The target is a C2 domain-containing protein from Emiliania huxleyi, or possibly one domain of it: MRGRAAVLAFGLALVPAAAWREVCVIGAKNLPYTDQLPKDPAPDPWVKVEVDGEELCHSEYIPNKQNPLWKRVKQNGQYSEPACCQVSESQADGYFWFSVFDAENVKWYGDYLGSSGFRLADVEGTFDLELEIDGKVPLDSTGKPSLLTVSVAANPPPPLPPLPPPPPPPPPARRFICV

The starting design is a 65-residue minibinder: RRSRAEAKSLKRNLRRDLERPPAVRSALRAARKLLREFPDDKEGQELVAELERAVAEAERAERRQ

Structure prediction before any mutation:
Amino acid sequence: MRGRAAVLAFGLALVPAAAWREVCVIGAKNLPYTDQLPKDPAPDPWVKVEVDGEELCHSEYIPNKQNPLWKRVKQNGQYSEPACCQVSESQADGYFWFSVFDAENVKWYGDYLGSSGFRLADVEGTFDLELEIDGKVPLDSTGKPSLLTVSVAANPPPPLPPLPPPPPPPPPARRFICV
Amino acid sequence: RRSRAEAKSLKRNLRRDLERPPAVRSALRAARKLLREFPDDKEGQELVAELERAVAEAERAERRQ
Repeated sequence: MRGRAAVLAFGLALVPAAAWREVCVIGAKNLPYTDQLPKDPAPDPWVKVEVDGEELCHSEYIPNKQNPLWKRVKQNGQYSEPACCQVSESQADGYFWFSVFDAENVKWYGDYLGSSGFRLADVEGTFDLELEIDGKVPLDSTGKPSLLTVSVAANPPPPLPPLPPPPPPPPPARRFICV
Repeated sequence: RRSRAEAKSLKRNLRRDLERPPAVRSALRAARKLLREFPDDKEGQELVAELERAVAEAERAERRQ
């Protein structure tokens, strides 16, 4: 959106912008538990978002939640809400890879809960991805598959070039009051 | 610093893209990054080589237009 035509007198400032998109990590469902039997089975999940193998952003973790709903991501050192990552034009045809982890202090438990991915150019809207580890989808304790819910917003249209200013319309004869 | 389990899942997914040719350029970028992380991985080397051939074929097809 390049609506700041403040210097419309030179008329060129609004050259159509490059396309961009937004990728949001909404939540997950049926994330797996460990098969050890302590009393605290639910993971503390967070998601890493990569483009072409490089991290774009990652979410906050949600403590003790098999079905998390993420509210924030960190991108370029800054947290933002909602949990949406900005995609530059150079990344618009990129391969997006999402990996879900359990945030734990004990490293040898291995924290990987699964991944899925797609090309951004192939998708739009909100949908579920089956999380896979080596081609297999982890199941919860009732046999349901682990899912990641993401959304991809369409690119906004480029701003139109400014038209030459027409003659101003005559002012209205009466005043308006806006509320 | 991705783990080997995570890398294996990514390789499997990128290999599916050889069956969907319009997406091979982005898959090649990801596969090259993964191979830099695991340079001795023969499956990764083969994946990159297959994707490089697929990209070259796509570029040849574009030049014929």

The site is a strand surface bearing the target's aromatic Y95, W97 and F101 and charged K48, E50 and E54. Adjoining loops contribute Y112 and the acidic D52, E132 and D134. Nothing here has been assayed: all structures and effects on binding are model predictions. The starting design, which has no reliable docked position, is the first working design.

## Mutant 1: E6->L

Predicted affinity after E6->L stands below that of the working design. The replacement trades a charge for a hydrophobic group in binder helix 1. Neither version docks convincingly, so contacts cannot explain the decline.

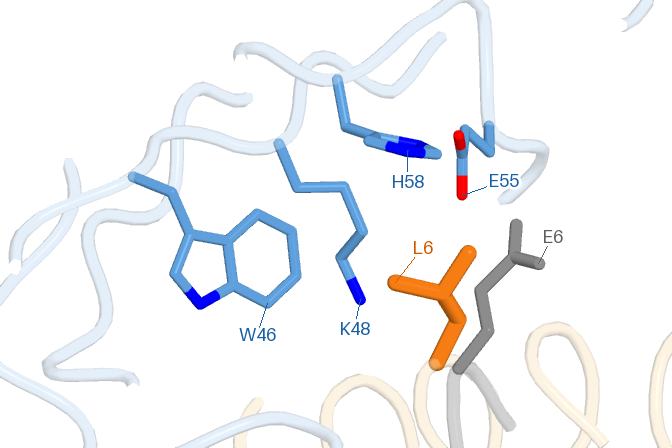
E6->L near target W46, K48, E55 and H58, with the old binder overlaid on the new pose; the old side chain is gray, the new one orange and the target blue. The close-ups each come from a single predicted structure, whose polar contacts are dashed; the text follows the consensus of the predictions, so the two can differ.

## Mutant 2: S26->F

Carrying S26->F, the binder is expected to attach less firmly. With or without the aromatic ring in helix 2, its placement remains uncertain, leaving no contacts to interpret.

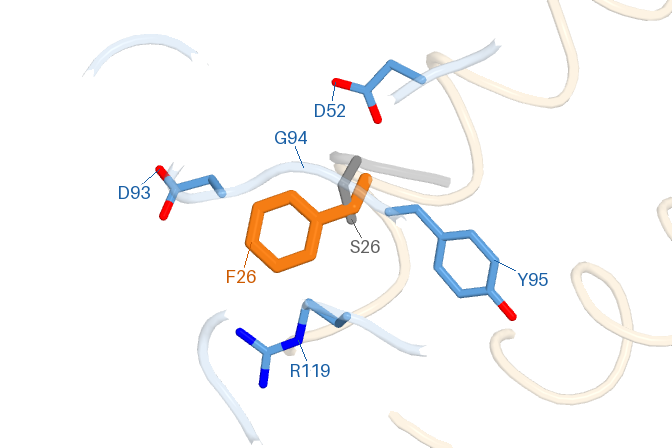
S26->F with target D52, D93, G94, Y95 and R119.

## Mutant 3: S9->Q

The S9->Q change seems to help predicted binding greatly. A defined pose emerges, in which this helix 1 glutamine lies against target W97 and E132 and hydrogen-bonds to E132 and the backbone of D134 and G135. Its longer reach and neutral amide probably let it fasten a loop that serine cannot. This mutant becomes the working design.

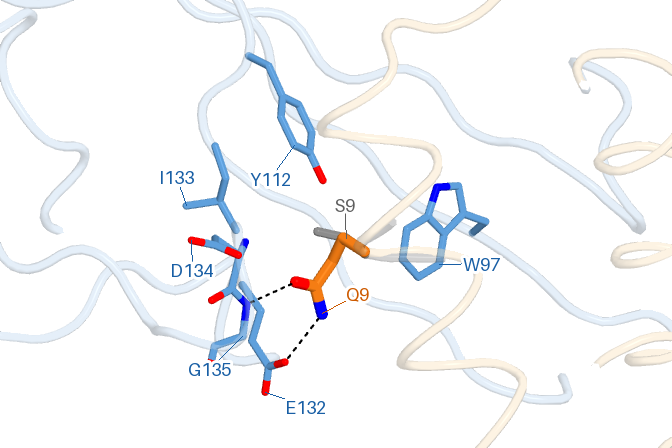
S9->Q with target W97, E132, I133, D134 and G135.

## Mutant 4: A30->V

For binding the target, A30->V is predicted to make the binder far superior to the working design. Alanine in helix 2 touches only target D52, whereas valine also reaches Y95, plausibly filling a gap beside the ring.

Elsewhere, binder R12 and K33 gain salt bridges to target D134 and E54. Binder E6 exchanges hydrogen bonds with W97 and S99 for contact with F101, and binder P22 loses a backbone hydrogen bond to R119. The valine is kept.

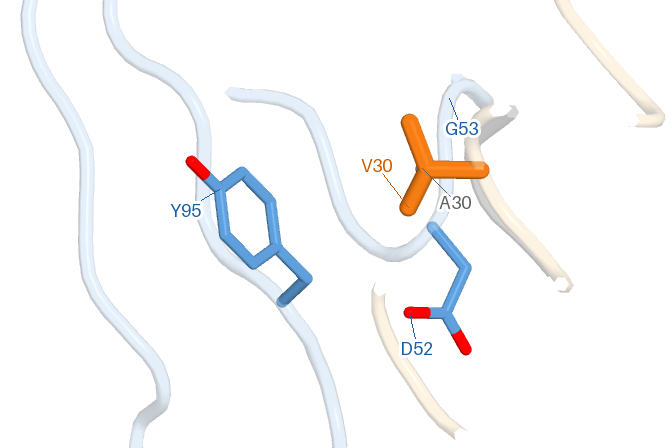
A30->V with target D52, G53 and Y95.

## Mutant 5: R12->I

Modelled affinity after R12->I rises above that of the working design. The helix 1 arginine has a salt bridge to target D134 and touches G135; isoleucine simply rests against D134. Binder K8 now lies against D134 too, and E6 leaves F101 and recovers its hydrogen bonds. These adjustments may outweigh an exposed ion pair. I12 joins Q9 and V30 in the working design.

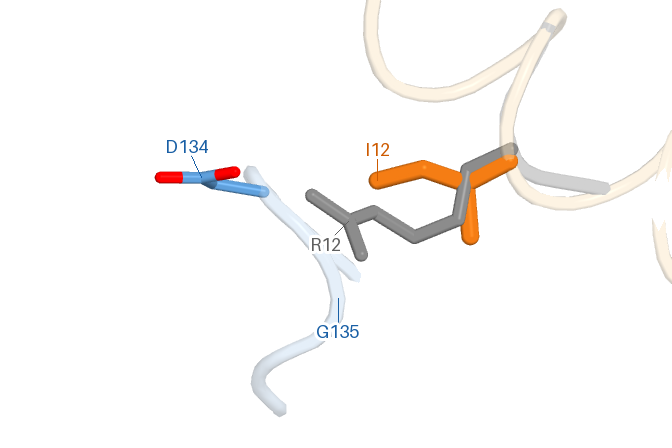
R12->I with target D134 and G135.

## Mutant 6: L10->F

With L10->F, the binder is predicted to hold the target much less firmly. Leucine in helix 1 sits against target W97, and phenylalanine touches both W97 and Y95. Despite the added contact, a rigid ring may fit this space poorly.

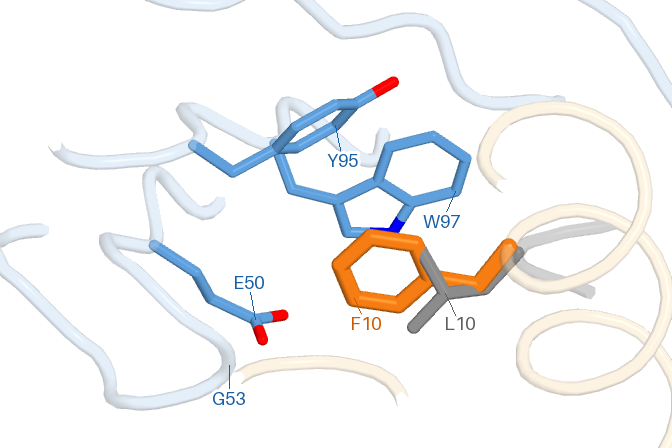
L10->F with target E50, G53, Y95 and W97.

## Mutant 7: R2->Q

The R2->Q change appears to hurt computed binding badly. Arginine, in the binder's N-terminal loop, forms a salt bridge with target E50 and a hydrogen bond to the G53 backbone, despite lying near the positive K48. Glutamine instead touches F101, and binder E6 loses its bond to W97. The missing charge is a likely cause.

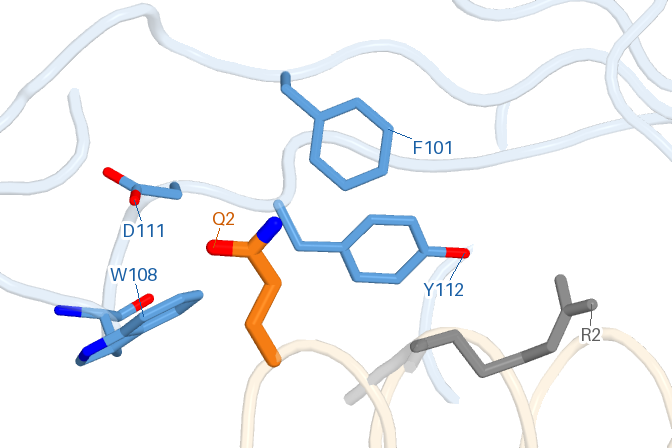
R2->Q with target F101, W108, D111 and Y112, the old binder overlaid on the new pose.

## Mutant 8: Q9->R

As a partner for the target, the Q9->R mutant is predicted to be far inferior to the working design. Glutamine nestles against target W97, E132 and I133 while hydrogen-bonding to the loop; with arginine, the binder has no dependable pose. Nearby acids evidently do not ensure room for a long cation.

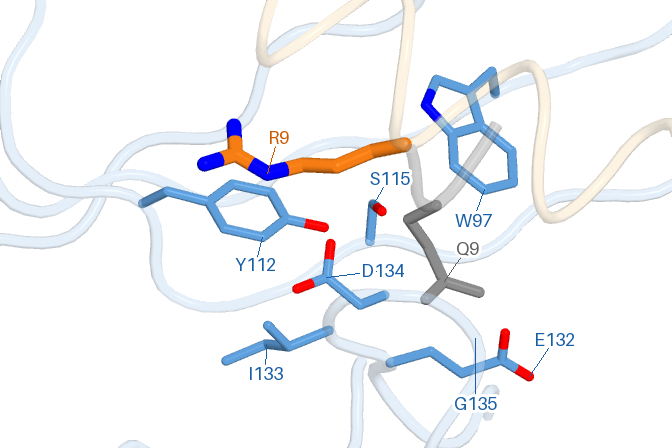
Q9->R with target W97, E132, I133, D134 and G135.

## Mutant 9: R2->H

Expected affinity after R2->H falls below that of the working design. Histidine touches target E50 and G53 and hydrogen-bonds to E50, but lacks arginine's salt bridge and backbone bond. Binder E6 also trades its hydrogen bonds for F101 contact. Staying with E50 may explain why histidine costs less than glutamine.

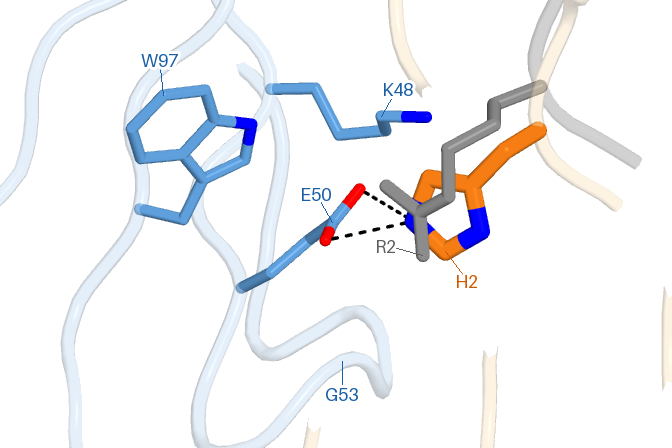
R2->H with target K48, E50, G53 and W97.

## Mutant 10: E6->M

Bearing E6->M, the binder is expected to attach far more weakly. Glutamate, although close to the like-charged target E50, pairs with K48, hydrogen-bonds to W97 and S99, and touches Y112. Methionine makes only nonpolar contact with F101 and Y112. Together with the earlier leucine, this suggests that hydrophobic bulk is a poor substitute for the carboxylate.

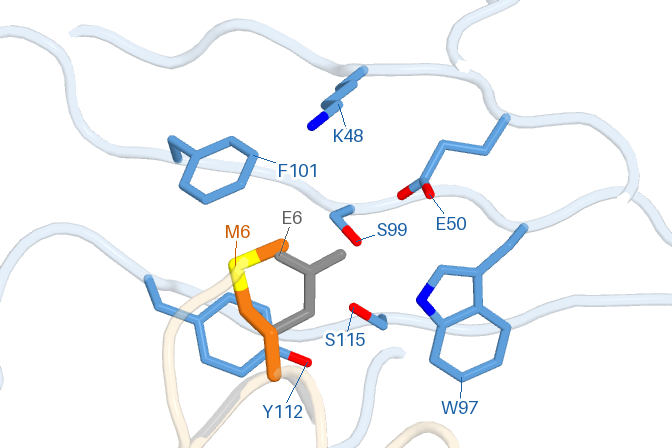
E6->M with target K48, E50, W97, S99, F101 and Y112.

## Mutant 11: N13->G

The N13->G change seems to harm predicted binding severely. Asparagine in helix 1 leans on target W97, while glycine only grazes W97 and Y95. Binder Q9 loses its W97 contact and E6 its hydrogen bonds, though E6 reaches F101 and binder D17 bonds to Y95. Glycine probably both uncovers the tryptophan and loosens the helix.

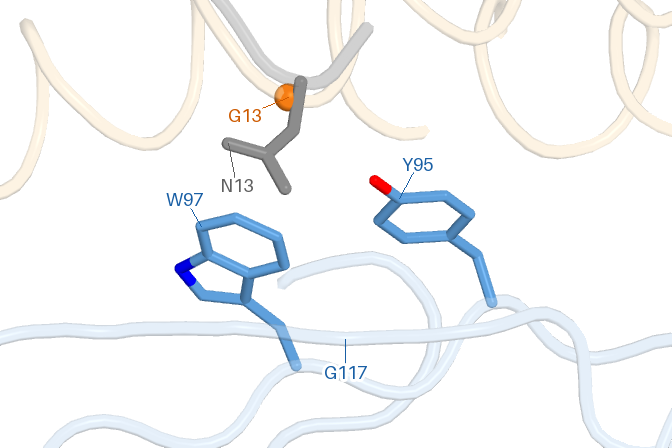
N13->G with target Y95, W97 and G117.

## Mutant 12: Q9->Y

In modelled binding, Q9->Y leaves the binder far inferior to the working design. Glutamine's hydrogen bonds to the target loop give way to an uncertain pose. Serine may be too short here, and arginine and tyrosine too large or wrongly shaped.

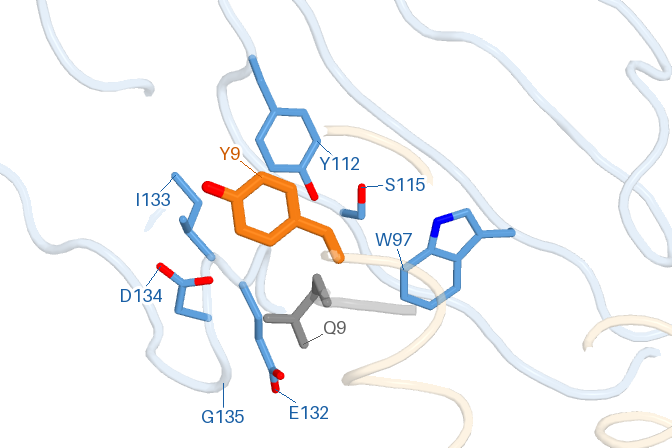
Q9->Y with target W97, E132, I133, D134 and G135.

## Mutant 13: L14->F

Computed affinity after L14->F stands well below that of the working design. Both side chains contact target Y95 from helix 1, and binder S26 now touches it as well. The contacts do not explain the loss, though crowding is possible.

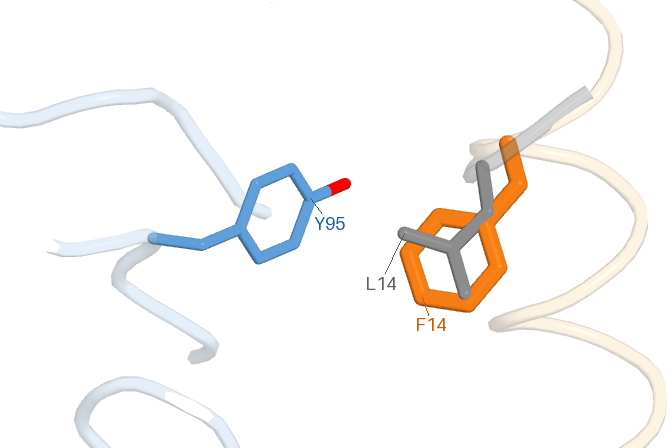
L14->F with target Y95.

## Mutant 14: K8->S

Carrying K8->S, the binder is predicted to attach about as firmly as before. The helix 1 lysine has a salt bridge to target D134, whereas serine has no lasting contact. Binder E6 again swaps its hydrogen bonds for F101, while binder S26 bonds to target R119 and binder R20 nears that like charge. The bridge appears dispensable, but the working design retains K8.

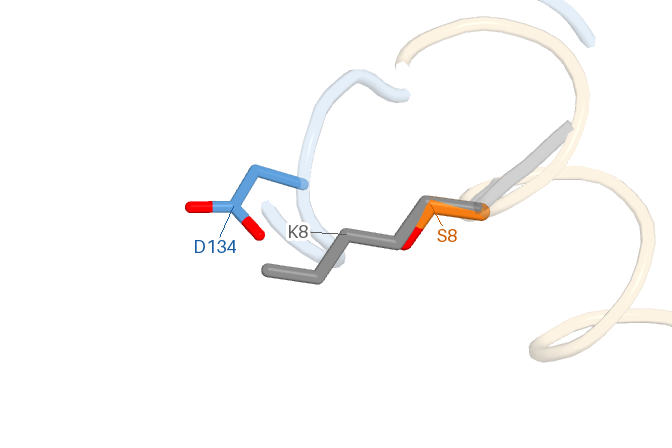
K8->S with target D134.

## Mutant 15: R2->G

The R2->G change appears to weaken predicted binding sharply. Glycine gives up arginine's links to target E50 and G53 and finds no stable partner, while binder E6 adds contact with S99. All the replacements at position 2 point to a need for length and positive charge.

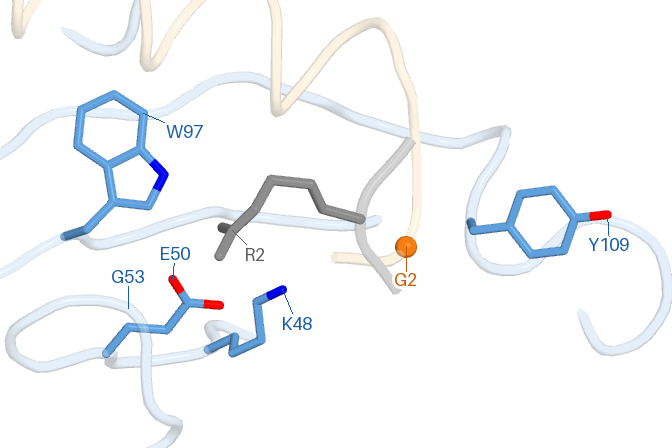
R2->G with target K48, E50, G53, W97 and Y109.

## Mutant 16: K33->S

In expected binding, K33->S puts the binder roughly on par with the working design. The helix 2 lysine lies along target G53 and E54, forming a salt bridge with the latter; serine merely brushes D52 and G53. Binder R2 loses its G53 bond, and E6 shifts from W97 and E50 toward F101. This bridge also seems to contribute little, though K33 stays.

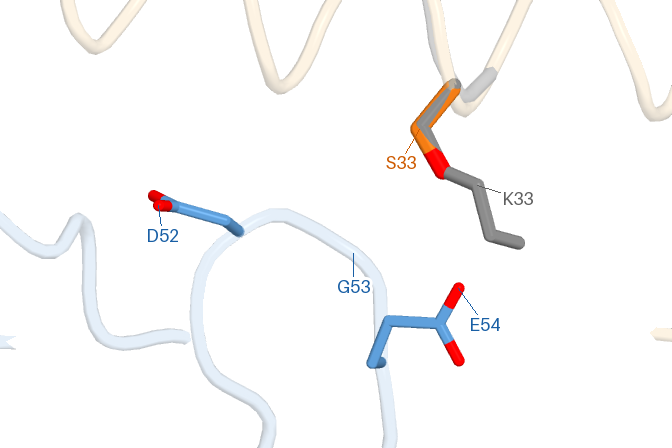
K33->S with target D52, G53 and E54.

## Mutant 17: L10->Y

Predicted affinity after L10->Y drops far below that of the working design. Like phenylalanine, tyrosine adds target Y95 to leucine's contact with W97. The shared result suggests that ring size or shape is the difficulty, with or without a hydroxyl.

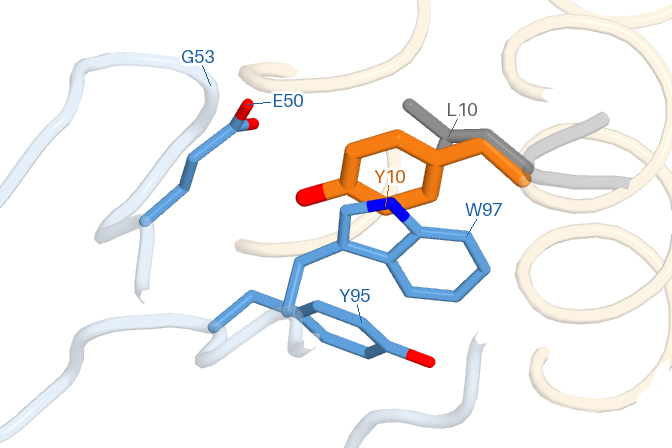
L10->Y with target E50, G53, Y95 and W97.

## What the target asks of a binder

The best design is mutant 5, which combines S9->Q, A30->V and R12->I. It has a confidently modelled interface and is predicted to bind far better than the start: RRSRAEAKQLKINLRRDLERPPAVRSALRVARKLLREFPDDKEGQELVAELERAVAEAERAERRQ

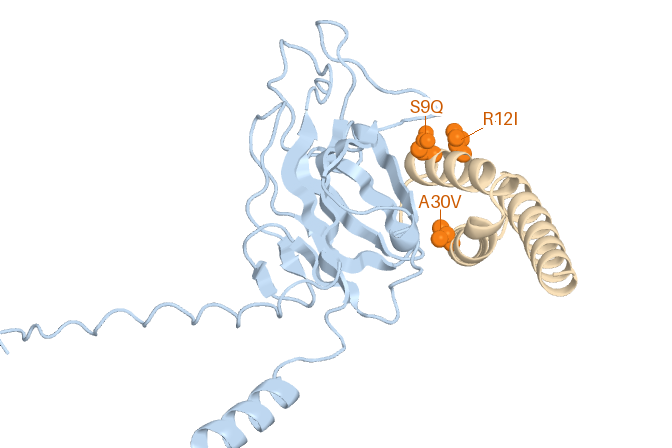
The final complex, with the target pale blue, the binder pale orange and side chains that differ from the start as orange spheres.

The predictions favor glutamine at binder position 9, bonding to the target's E132–G135 loop, and modest side chains over the aromatic patch: L10 and N13 against target W97, and L14 and V30 against Y95. Isoleucine is preferred to arginine at position 12.

Among charged residues, they favor binder R2 and E6, paired with target E50 and K48. Binder K8 and K33 can each become serine at little predicted cost. The salt bridges from binder R16, R20 and R29 to target E132, D122 and D52 are untested, as is the contact of binder A5 with Y112.

The predictions disfavor aromatic rings at binder positions 9, 10 and 14, arginine at 9, glycine at 13, and loss of charge at 2 or 6. Close fit appears to matter more than added bulk or the number of salt bridges.